# Editing a nanobody against ribosomal protein bS6

A tryptophan sits on the β-sheet of bS6, a protein of the bacterial small ribosomal subunit and the target here. Around it lie acidic and basic side chains, a patch of valines and leucines, and, further along the chain, a proline-rich tail. The binder is a 121-residue nanobody.

Target sequence: MRDYELVLLVSPDVGDEGFPATVERVSKFIQDRGGEIKNVDQWGRRRLAYQIRRFNEGFYAVTHFSLEPNEVRSLEGNLDLAEDILRHLVVRHEEVPPPPPRRERAPASAQADAPSGKE

Starting nanobody: QVQLVESGGGLVQAGGSLRLSCAASGFTEIPFYMAWYRQAPGKEREWVAAIWVASGYTRYADSVKGRFTISRDNAKNTVYLQMNSLKPEDTAVYYCNVVALDDLLELLNYWGQGTQVTVSA

Backbone model:
């Protein structure tokens, strides 16, 4: 059992009533694989800076959960196939110090002093 | 433009306390987690503490566990480090780190310029 954060970007097509249902479906999938839901934060509808699949907005949710590491791939596979999930990200809490960034931007104030372990 | 402004550093006697603040502004991305790092002279930079924005989950390096507390204020987008029972070995430049999510759920790292903490015997 390890602790994870799951970030979901959910299609606006599910609507305000469908968004909680989508989050609950994913939570149940985790629980069905022996996981535990520890926190759900539904950030709600947000505008996107760029279109994703012709959408200018989406619903964001963040779930803190525990799951056996060997089941995380099954979770990610399920999310990849879900039509109502536009994007997802799973981050393990024990990877603090932070996971390698997928894209690094120069900070406005401290480009030369970035700590090791961030690259 | 993103800015991280650290404050609260200074000189303190061993056994004392300091509270560091990092005010974050100018994000178009969503802060995902926030952390403090430190670097003592002649040593590698090391992680100190982290807090996950959504869950509030916290982690600490073993060397500070029980003495330091990380917290945040969502309304002001500010992260704090309460440092109690300070020791001379806590002397370092302390750096604020914010990791944010963009629209593609990619992680973006931001760093402050650092604030000096000096603990005298």
């Amino acid at each position: 059992m390890r602790d994870y954060e799951l970030v979901l970007l959910v299609s606006p097509d599910v609507g305000d009533e469908g968004f909680p249902a989508t989050v609950e479906r994913v939570s149940k999938f985790i629980q069905d694989r022996g996981g535990e839901i520890k926190n759900v934060d539904q950030w709600g509808r947000r505008r996107l800076a760029y279109q994703i699949r012709r959408f200018n907005e989406g619903f964001y949710a963040v779930t803190h959960f525990s799951l056996e590491p060997n089941e995380v791939r099954s979770l990610e596979g399920n999310l990849d196939l879900a039509e109502d999930i536009l994007r997802h990200l799973v981050v393990r809490h024990e990877e603090v110090p932070p996971p390698p960034p997928r894209r690094e931007r120069a900070p406005a104030s401290a480009q030369a002093d970035a700590p090791s372990g961030k690259e | 433009q993103v800015q991280l402004v650290e404050s609260g550093g200074g000189l303190v006697q061993a056994g004392g306390s300091l509270r560091l603040s990092c005010a974050a502004s100018g994000f178009t991305e969503i802060p995902f987690y926030m952390a403090w790092y430190r670097q003592a002279p002649g040593k590698e930079r090391e992680w100190v503490a982290a807090i996950w924005v959504a869950s509030g989950y916290t982690r600490y390096a073993d060397s500070v566990k029980g003495r330091f507390t990380i917290s945040r204020d969502n309304a002001k987008n500010t992260v704090y480090l309460q440092m109690n029972s300070l020791k001379p070995e806590d002397t370092a430049v302390y750096y604020c780190n914010v990791v944010a999510l963009d629209d593609l759920l990619e992680l973006l790292n931001y760093w402050g310029q650092g604030t000096q903490v000096t603990v005298s015997a």

Every structure and binding outcome described here comes from computational prediction rather than measurement. Numbering runs sequentially along each chain and follows no antibody scheme. All edits are to the binder, and each variant is built on and compared with the current lead, initially the starting nanobody.

## p.Tyr57Pro

With p.Tyr57Pro in CDR2, predicted binding is reduced. The tyrosine rests against target His64 and His93, whereas proline only grazes them, and the pose shifts. Proline also restricts the backbone and removes its amide hydrogen, which may suit this part of the loop poorly.

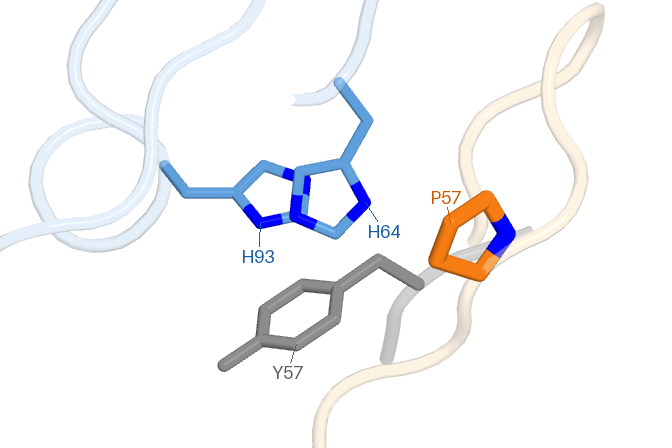
Close-up of p.Tyr57Pro with target His64 and His93, showing the old side chain in gray, the new one in orange and target residues in blue. Each close-up shows one of several predicted models, with close polar atoms joined by dashes; the text goes by what most predictions agree on, which may be fewer bonds.

## p.Phe32Tyr

The CDR1 edit p.Phe32Tyr is predicted to be harmful. Tyrosine keeps phenylalanine's contacts with target Glu5, Val7 and Val91 and adds a hydrogen bond to Glu5. The binder also moves, picking up contacts with target Pro97 and Pro100. These gains do not explain the result, though placing a hydroxyl beside the valines may carry a cost.

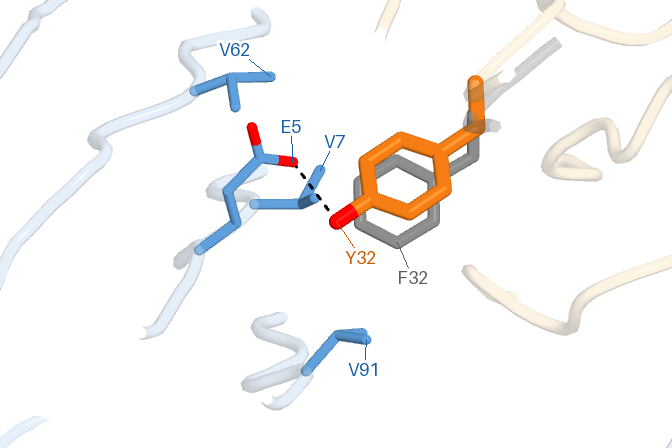
Close-up of p.Phe32Tyr with target Glu5, Val7, Val62 and Val91.

## p.Ala54Lys and p.Leu105Trp

Together, p.Ala54Lys in CDR2 and p.Leu105Trp in CDR3 are predicted to diminish binding greatly. Residue 54 stays against target Trp43 but trades Val62 for Asp41. Residue 105 keeps target Val7, Tyr60 and Arg87 and reaches Leu9, but loses His88 and Leu89. As the pose shifts, binder Asp103 lets go of target Leu48 and Ala49. Either larger side chain could be displacing the binder.

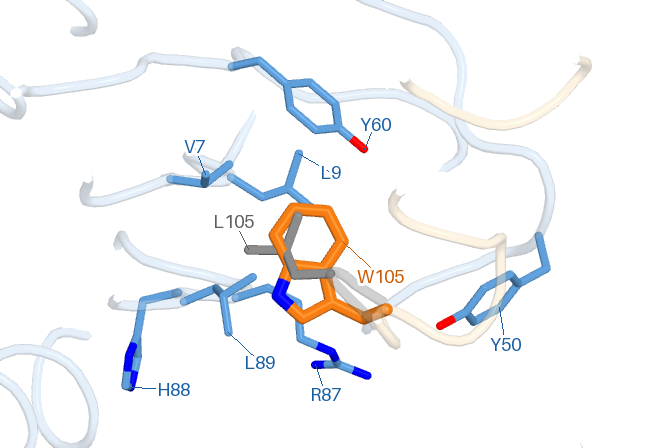
Close-up of p.Leu105Trp with target Val7, Leu9, Tyr50, Tyr60, Arg87, His88 and Leu89.

## p.Tyr110Arg

By the model, p.Tyr110Arg in CDR3 makes the nanobody less likely to bind. Tyrosine only brushes target Arg105, and arginine has no lasting contact, while the backbone of binder Ala54 gains a hydrogen bond to target Asn39. The contacts explain little, but the ring may help support CDR3 itself.

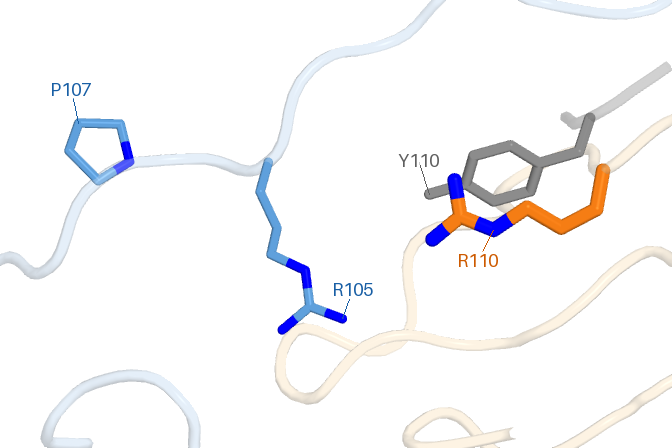
Close-up of p.Tyr110Arg with target Arg105 and Pro107.

## p.Ile30Trp and p.Trp52Phe

Predicted binding is improved by p.Ile30Trp in CDR1 with p.Trp52Phe in CDR2. Trp30 meets the same target residues as isoleucine, Trp43, Arg46 and Tyr60, and its broad ring plausibly suits these aromatic and cationic neighbours. Phe52 keeps target Glu5, His93 and Val96 but gives up Val91. In the shifted pose, binder Ala50 reaches target Pro97 and binder Arg59 reaches target Glu94. Neither edit can be credited alone, and both enter the current lead.

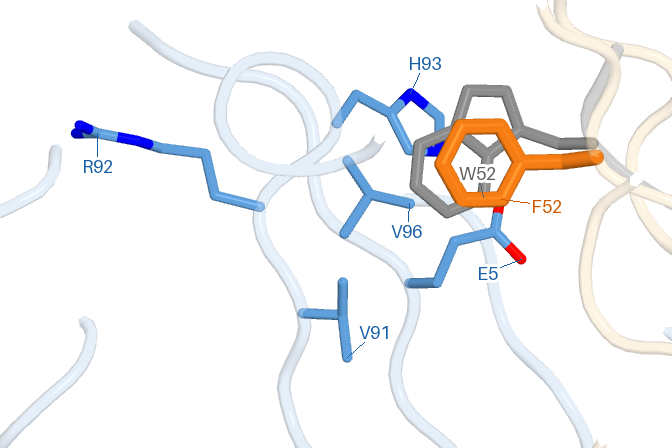
Close-up of p.Trp52Phe with target Glu5, Val91, Arg92, His93 and Val96.

## p.Phe32Leu

The edit p.Phe32Leu is predicted to diminish binding. Leucine loses target Glu5 and only skims Val7 and Val91. Hydrophobicity alone seems insufficient: with tyrosine also disfavored, the site appears to want the reach of a ring without a polar tip.

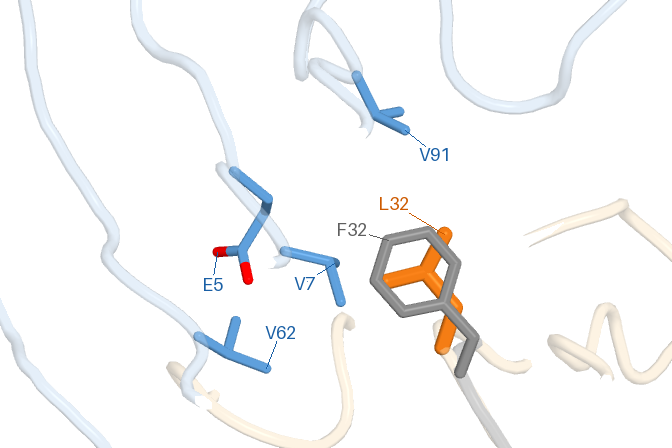
Close-up of p.Phe32Leu with target Glu5, Val7, Val62 and Val91.

## p.Ser55Asp and p.Asp103Pro

Combining p.Ser55Asp in CDR2 with p.Asp103Pro in CDR3 is predicted to be harmful. Ser55 hydrogen-bonds to target Glu5 and touches His64, whereas aspartate loses both and puts a negative charge near the glutamate. Pro103 keeps a backbone hydrogen bond to target Tyr60, but exchanges contact with Leu48 and a bond to the Ala49 backbone for contact with Tyr50. The pose shifts. Charge repulsion is a plausible cause, although this variant cannot separate the edits.

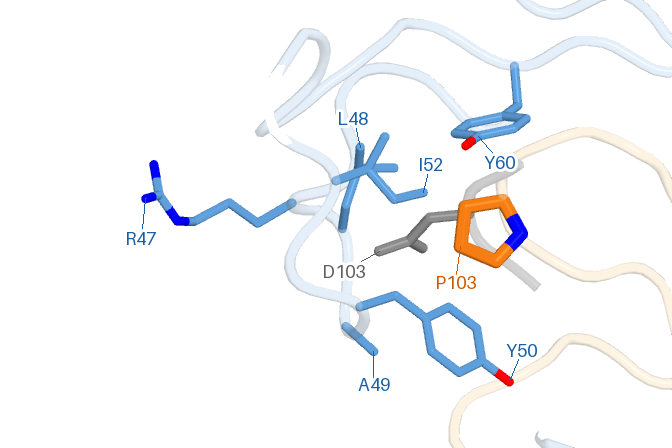
Close-up of p.Asp103Pro with target Arg47, Leu48, Ala49, Tyr50, Ile52 and Tyr60.

## p.Ala54Ser and p.Tyr57Ser

The CDR2 pair p.Ala54Ser and p.Tyr57Ser is predicted to boost binding. Ser54 keeps alanine's contacts with target Asp41 and Val62, and replaces a backbone hydrogen bond to Asn39 with bonds to Asp41 and Trp43. Ser57 hardly reaches target His64 and His93, and in the shifted pose binder Arg59 bonds to the His93 backbone. A small hydroxyl at 54 may satisfy polar partners without crowding them, though its share of the gain is unknown. Both serines join the current lead.

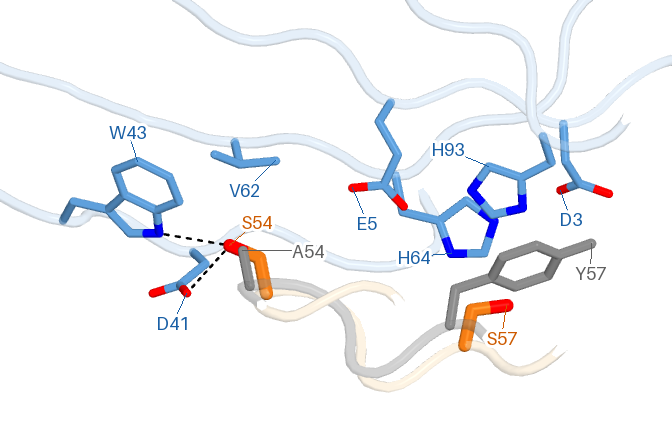
Close-up of p.Ala54Ser and p.Tyr57Ser with target Asp3, Glu5, Asp41, Trp43, Val62, His64 and His93.

## p.Phe52Asp

Predicted binding is sharply reduced by p.Phe52Asp. Phenylalanine lies against target Glu5, His93 and Val96, while aspartate holds no steady contact. The pose changes, separating binder Phe32 from target Val7 and binder Ser54 from target Asp41. A short, charged group probably cannot replace the ring's surface, especially near Glu5.

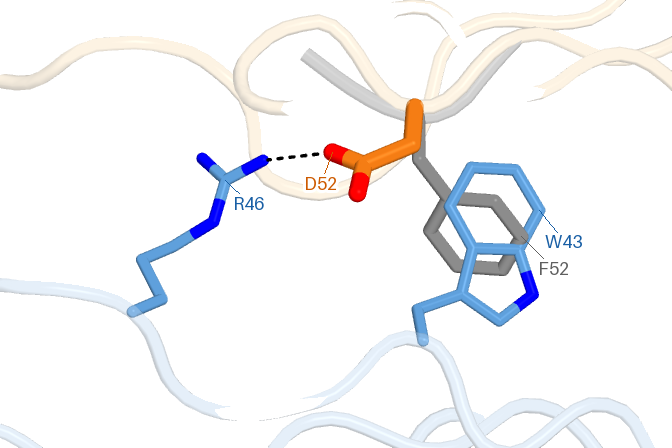
Close-up of p.Phe52Asp, with the old binder laid onto the new pose and target Trp43 and Arg46 drawn.

## p.Ser54Ala and p.Leu108Tyr

A variant carrying p.Ser54Ala and the CDR3 edit p.Leu108Tyr is less likely to bind, by the model. Alanine still touches target Asp41 and Val62 but cannot make serine's hydrogen bonds to Asp41 and Trp43. Tyr108 loses leucine's contact with target Pro107, and the pose shifts. This is consistent with a useful hydroxyl at 54, but either edit could be responsible.

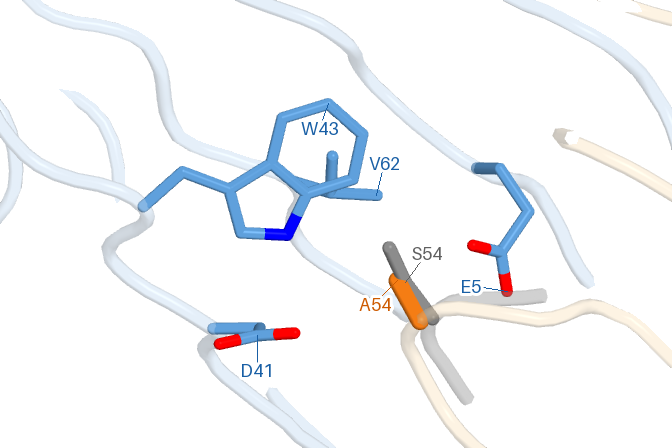
Close-up of p.Ser54Ala with target Glu5, Asp41, Trp43 and Val62.

## p.Phe52Gln

The edit p.Phe52Gln is predicted to be very harmful. Glutamine retains target Glu5 and His93 but loses Val96. As the binder moves, the hydrogen bonds from its Ser54 to target Trp43 and from its Ser55 to target Glu5 disappear. Since a neutral polar residue also fares badly, the aromatic ring probably matters in itself, perhaps by positioning CDR2.

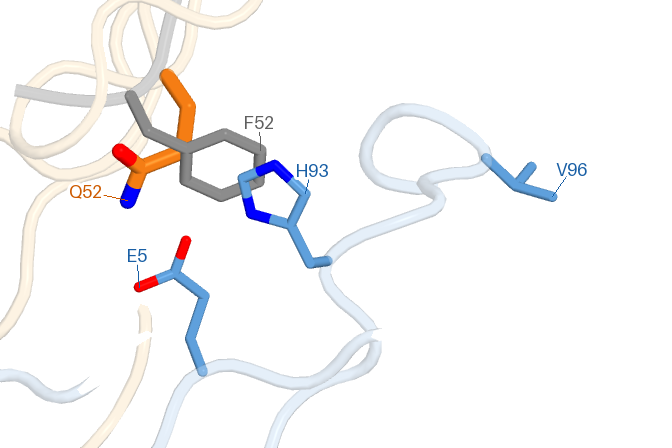
Close-up of p.Phe52Gln with target Glu5, His93 and Val96.

## p.Tyr110Val

With p.Tyr110Val, the model finds binding less likely. In the current lead, tyrosine touches Ala110 in the target's tail; valine makes no stable contact, and the pose shifts. Like arginine, valine lacks a ring, which may matter more than this peripheral contact.

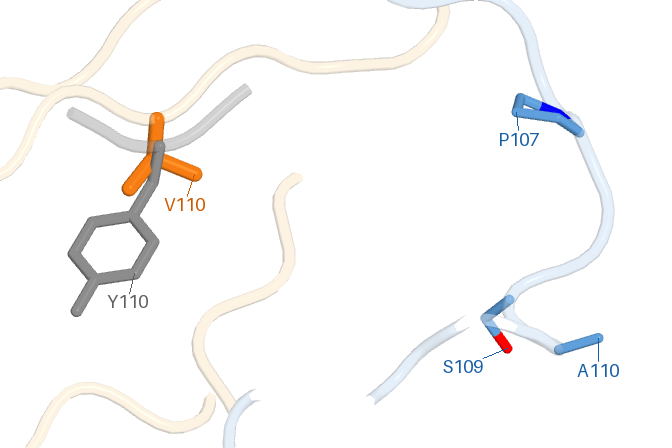
Close-up of p.Tyr110Val with target Pro107, Ser109 and Ala110.

## p.Leu101Asp and p.Leu104Ala

The CDR3 edits p.Leu101Asp and p.Leu104Ala greatly reduce predicted binding. Beforehand, Leu101 covers target Val7, and Leu104 sits against target Tyr50, Ile52 and Arg87. The variant cannot be placed reliably on the target, so its contacts are unknown. Putting a charge on a hydrophobic patch and trimming away nonpolar surface could each contribute.

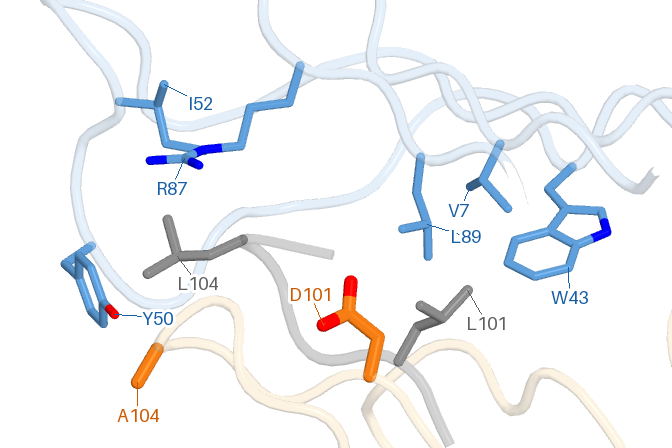
Close-up of p.Leu101Asp and p.Leu104Ala, with the variant laid onto the earlier design's pose and target Val7, Trp43, Tyr50, Ile52, Arg87 and Leu89 drawn.

## p.Asp103Pro

On its own, p.Asp103Pro is predicted to be helpful. With a shift in pose, proline keeps the contact with target Leu48 and the backbone hydrogen bond to Tyr60, while giving up the bond to the Ala49 backbone. No contact is gained, so the benefit may come from a stiffer loop or a less polar neighbour for Leu48. This points to Asp55 as the liability in the earlier pair, although the background differs. Pro103 is carried into the current lead.

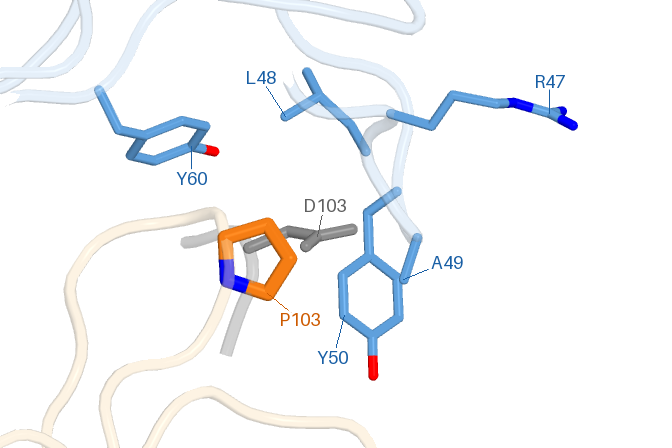
Close-up of p.Asp103Pro with target Arg47, Leu48, Ala49, Tyr50 and Tyr60.

## p.Trp30Ile and p.Phe32Tyr

Pairing p.Trp30Ile with p.Phe32Tyr is predicted to diminish binding severely. Ile30 still meets target Trp43, Arg46 and Tyr60. Tyr32 hydrogen-bonds to target Glu5 and keeps Val7 but loses Val91. In the altered pose, binder Asp102 gains a bond to target Tyr50, while binder Ser55 loses target Glu5, Asn39 and His64. Tyr32 may compete with Ser55 for the glutamate. Losing the tryptophan could add to the penalty, but that edit is not isolated.

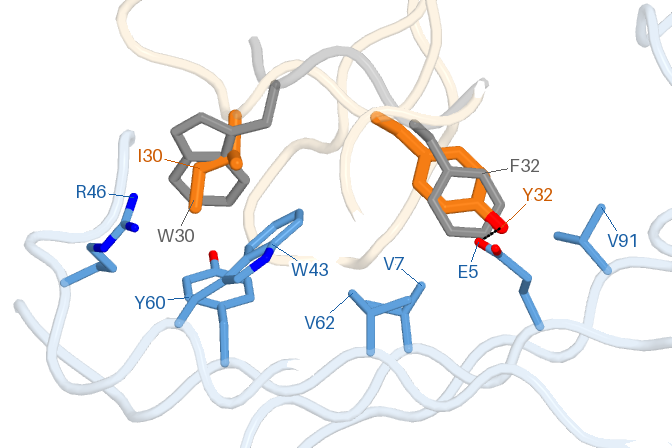
Close-up of p.Trp30Ile and p.Phe32Tyr with target Glu5, Val7, Trp43, Arg46, Tyr60, Val62 and Val91.

## p.Asn109Tyr

Predicted binding is essentially unchanged by p.Asn109Tyr in CDR3. Neither side chain keeps in contact with the target, so the added ring apparently finds nothing to engage. The current lead retains asparagine.

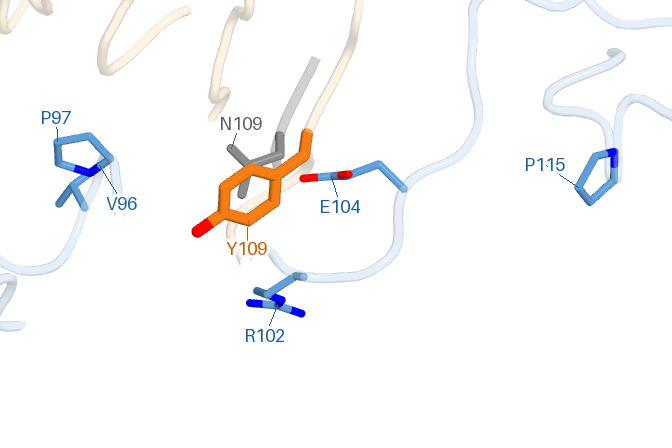
Close-up of p.Asn109Tyr with target Val96, Pro97, Arg102, Glu104 and Pro115.

## p.Asn109Asp

The edit p.Asn109Asp is predicted to be harmless, with no clear gain, and is not kept. Aspartate likewise has no steady target partner. Tolerance of both bulk and charge suggests that this position lies outside the working interface.

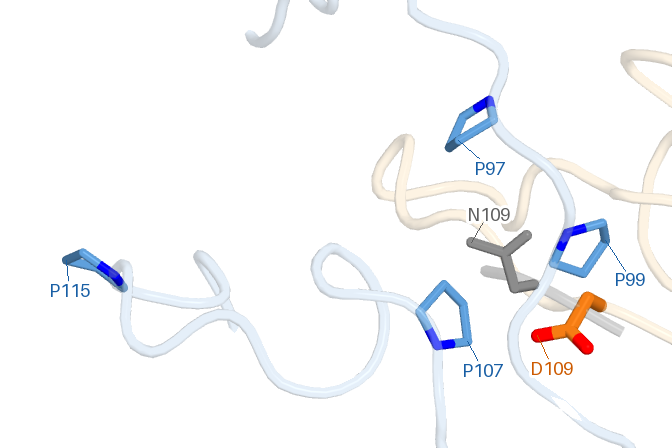
Close-up of p.Asn109Asp with target Pro97, Pro99, Pro107 and Pro115.

## p.Ser54Lys

By the model, p.Ser54Lys leaves the nanobody much less likely to bind. Lysine forms a salt bridge with target Asp41 and touches Trp43 and Val62, but serine's hydrogen bonds are gone. The pose shifts, and binder Ser55 loses target Asn39. The space probably suits a short side chain whatever the charge pairing, which also fits the earlier Lys54 variant.

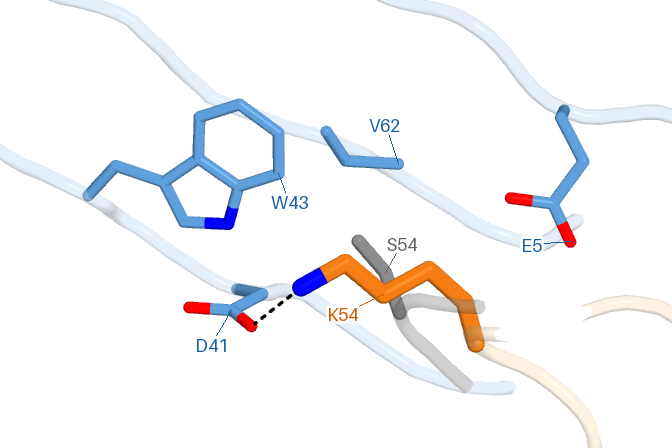
Close-up of p.Ser54Lys with target Glu5, Asp41, Trp43 and Val62.

## p.Tyr110Trp

With p.Tyr110Trp, predicted binding stays about the same, and the edit is not adopted. Tyrosine has no steady contact in the current lead, and tryptophan merely grazes target Ala106. The pose shifts, bringing binder Tyr37 against target Pro97. Tolerance of tryptophan, unlike arginine or valine, suggests a role for an aromatic ring within the binder.

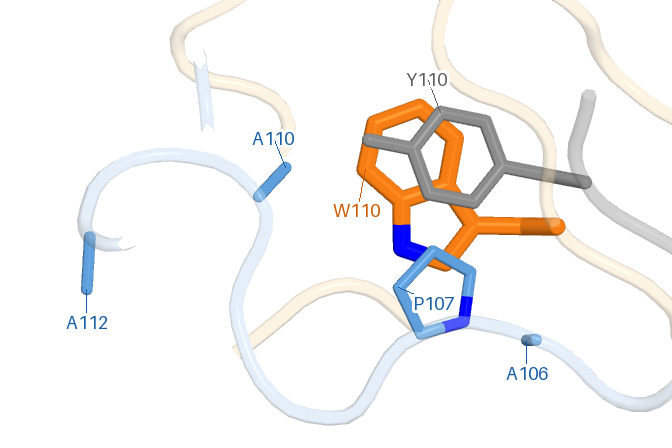
Close-up of p.Tyr110Trp with target Ala106, Pro107, Ala110 and Ala112.

## The resulting design

The best design carries p.Ile30Trp, p.Trp52Phe, p.Ala54Ser, p.Tyr57Ser and p.Asp103Pro. Its predicted binding is greatly improved over the start, and its interface is modelled with confidence.

Final nanobody: QVQLVESGGGLVQAGGSLRLSCAASGFTEWPFYMAWYRQAPGKEREWVAAIFVSSGSTRYADSVKGRFTISRDNAKNTVYLQMNSLKPEDTAVYYCNVVALDPLLELLNYWGQGTQVTVSA

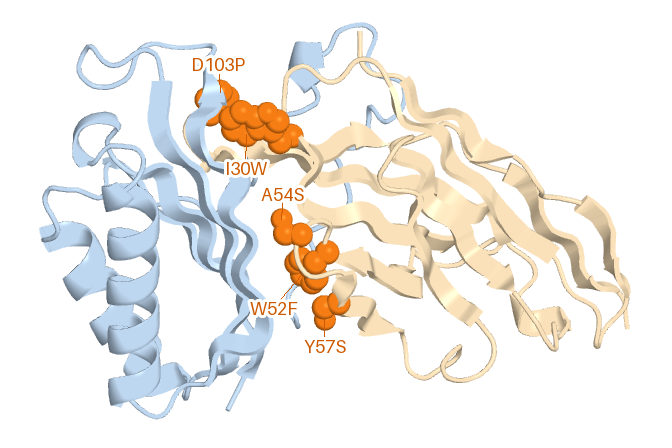
The whole final complex, with the target in pale blue, the binder in pale orange and the side chains that differ from the start as orange spheres.

## What bS6 wants from a binder

The predictions favor hydrophobic cover for the target's sheet. Binder Phe32, Leu101 and Leu105 converge on target Val7, with Phe32 extending to Val91 and Leu105 to Tyr60 and the stretch from Arg87 to Leu89. Binder Leu104 covers target Ile52 and Arg87. Support is most direct for phenylalanine at 32, as these leucines are only changed in pairs of edits.

An aromatic ring is favored at binder position 52, beside target Glu5 and His93. Tryptophan at 30 appears to suit target Trp43, Arg46 and Tyr60, though it is never tested alone. Proline is favored at 103, next to target Leu48.

The polar part of the site appears to want small, neutral hydrogen-bonding groups: binder Ser54 for target Asp41 and Trp43, and binder Ser55 for target Glu5. Away from the core, binder position 109 is permissive, while 110 does best with an aromatic residue.

The predictions argue against tyrosine or leucine at binder position 32, aspartate or glutamine at 52, lysine at 54, proline at 57 and, less directly, a negative charge at 55. They also give little reward for a new hydrogen bond or salt bridge when it comes with a poorer fit around it.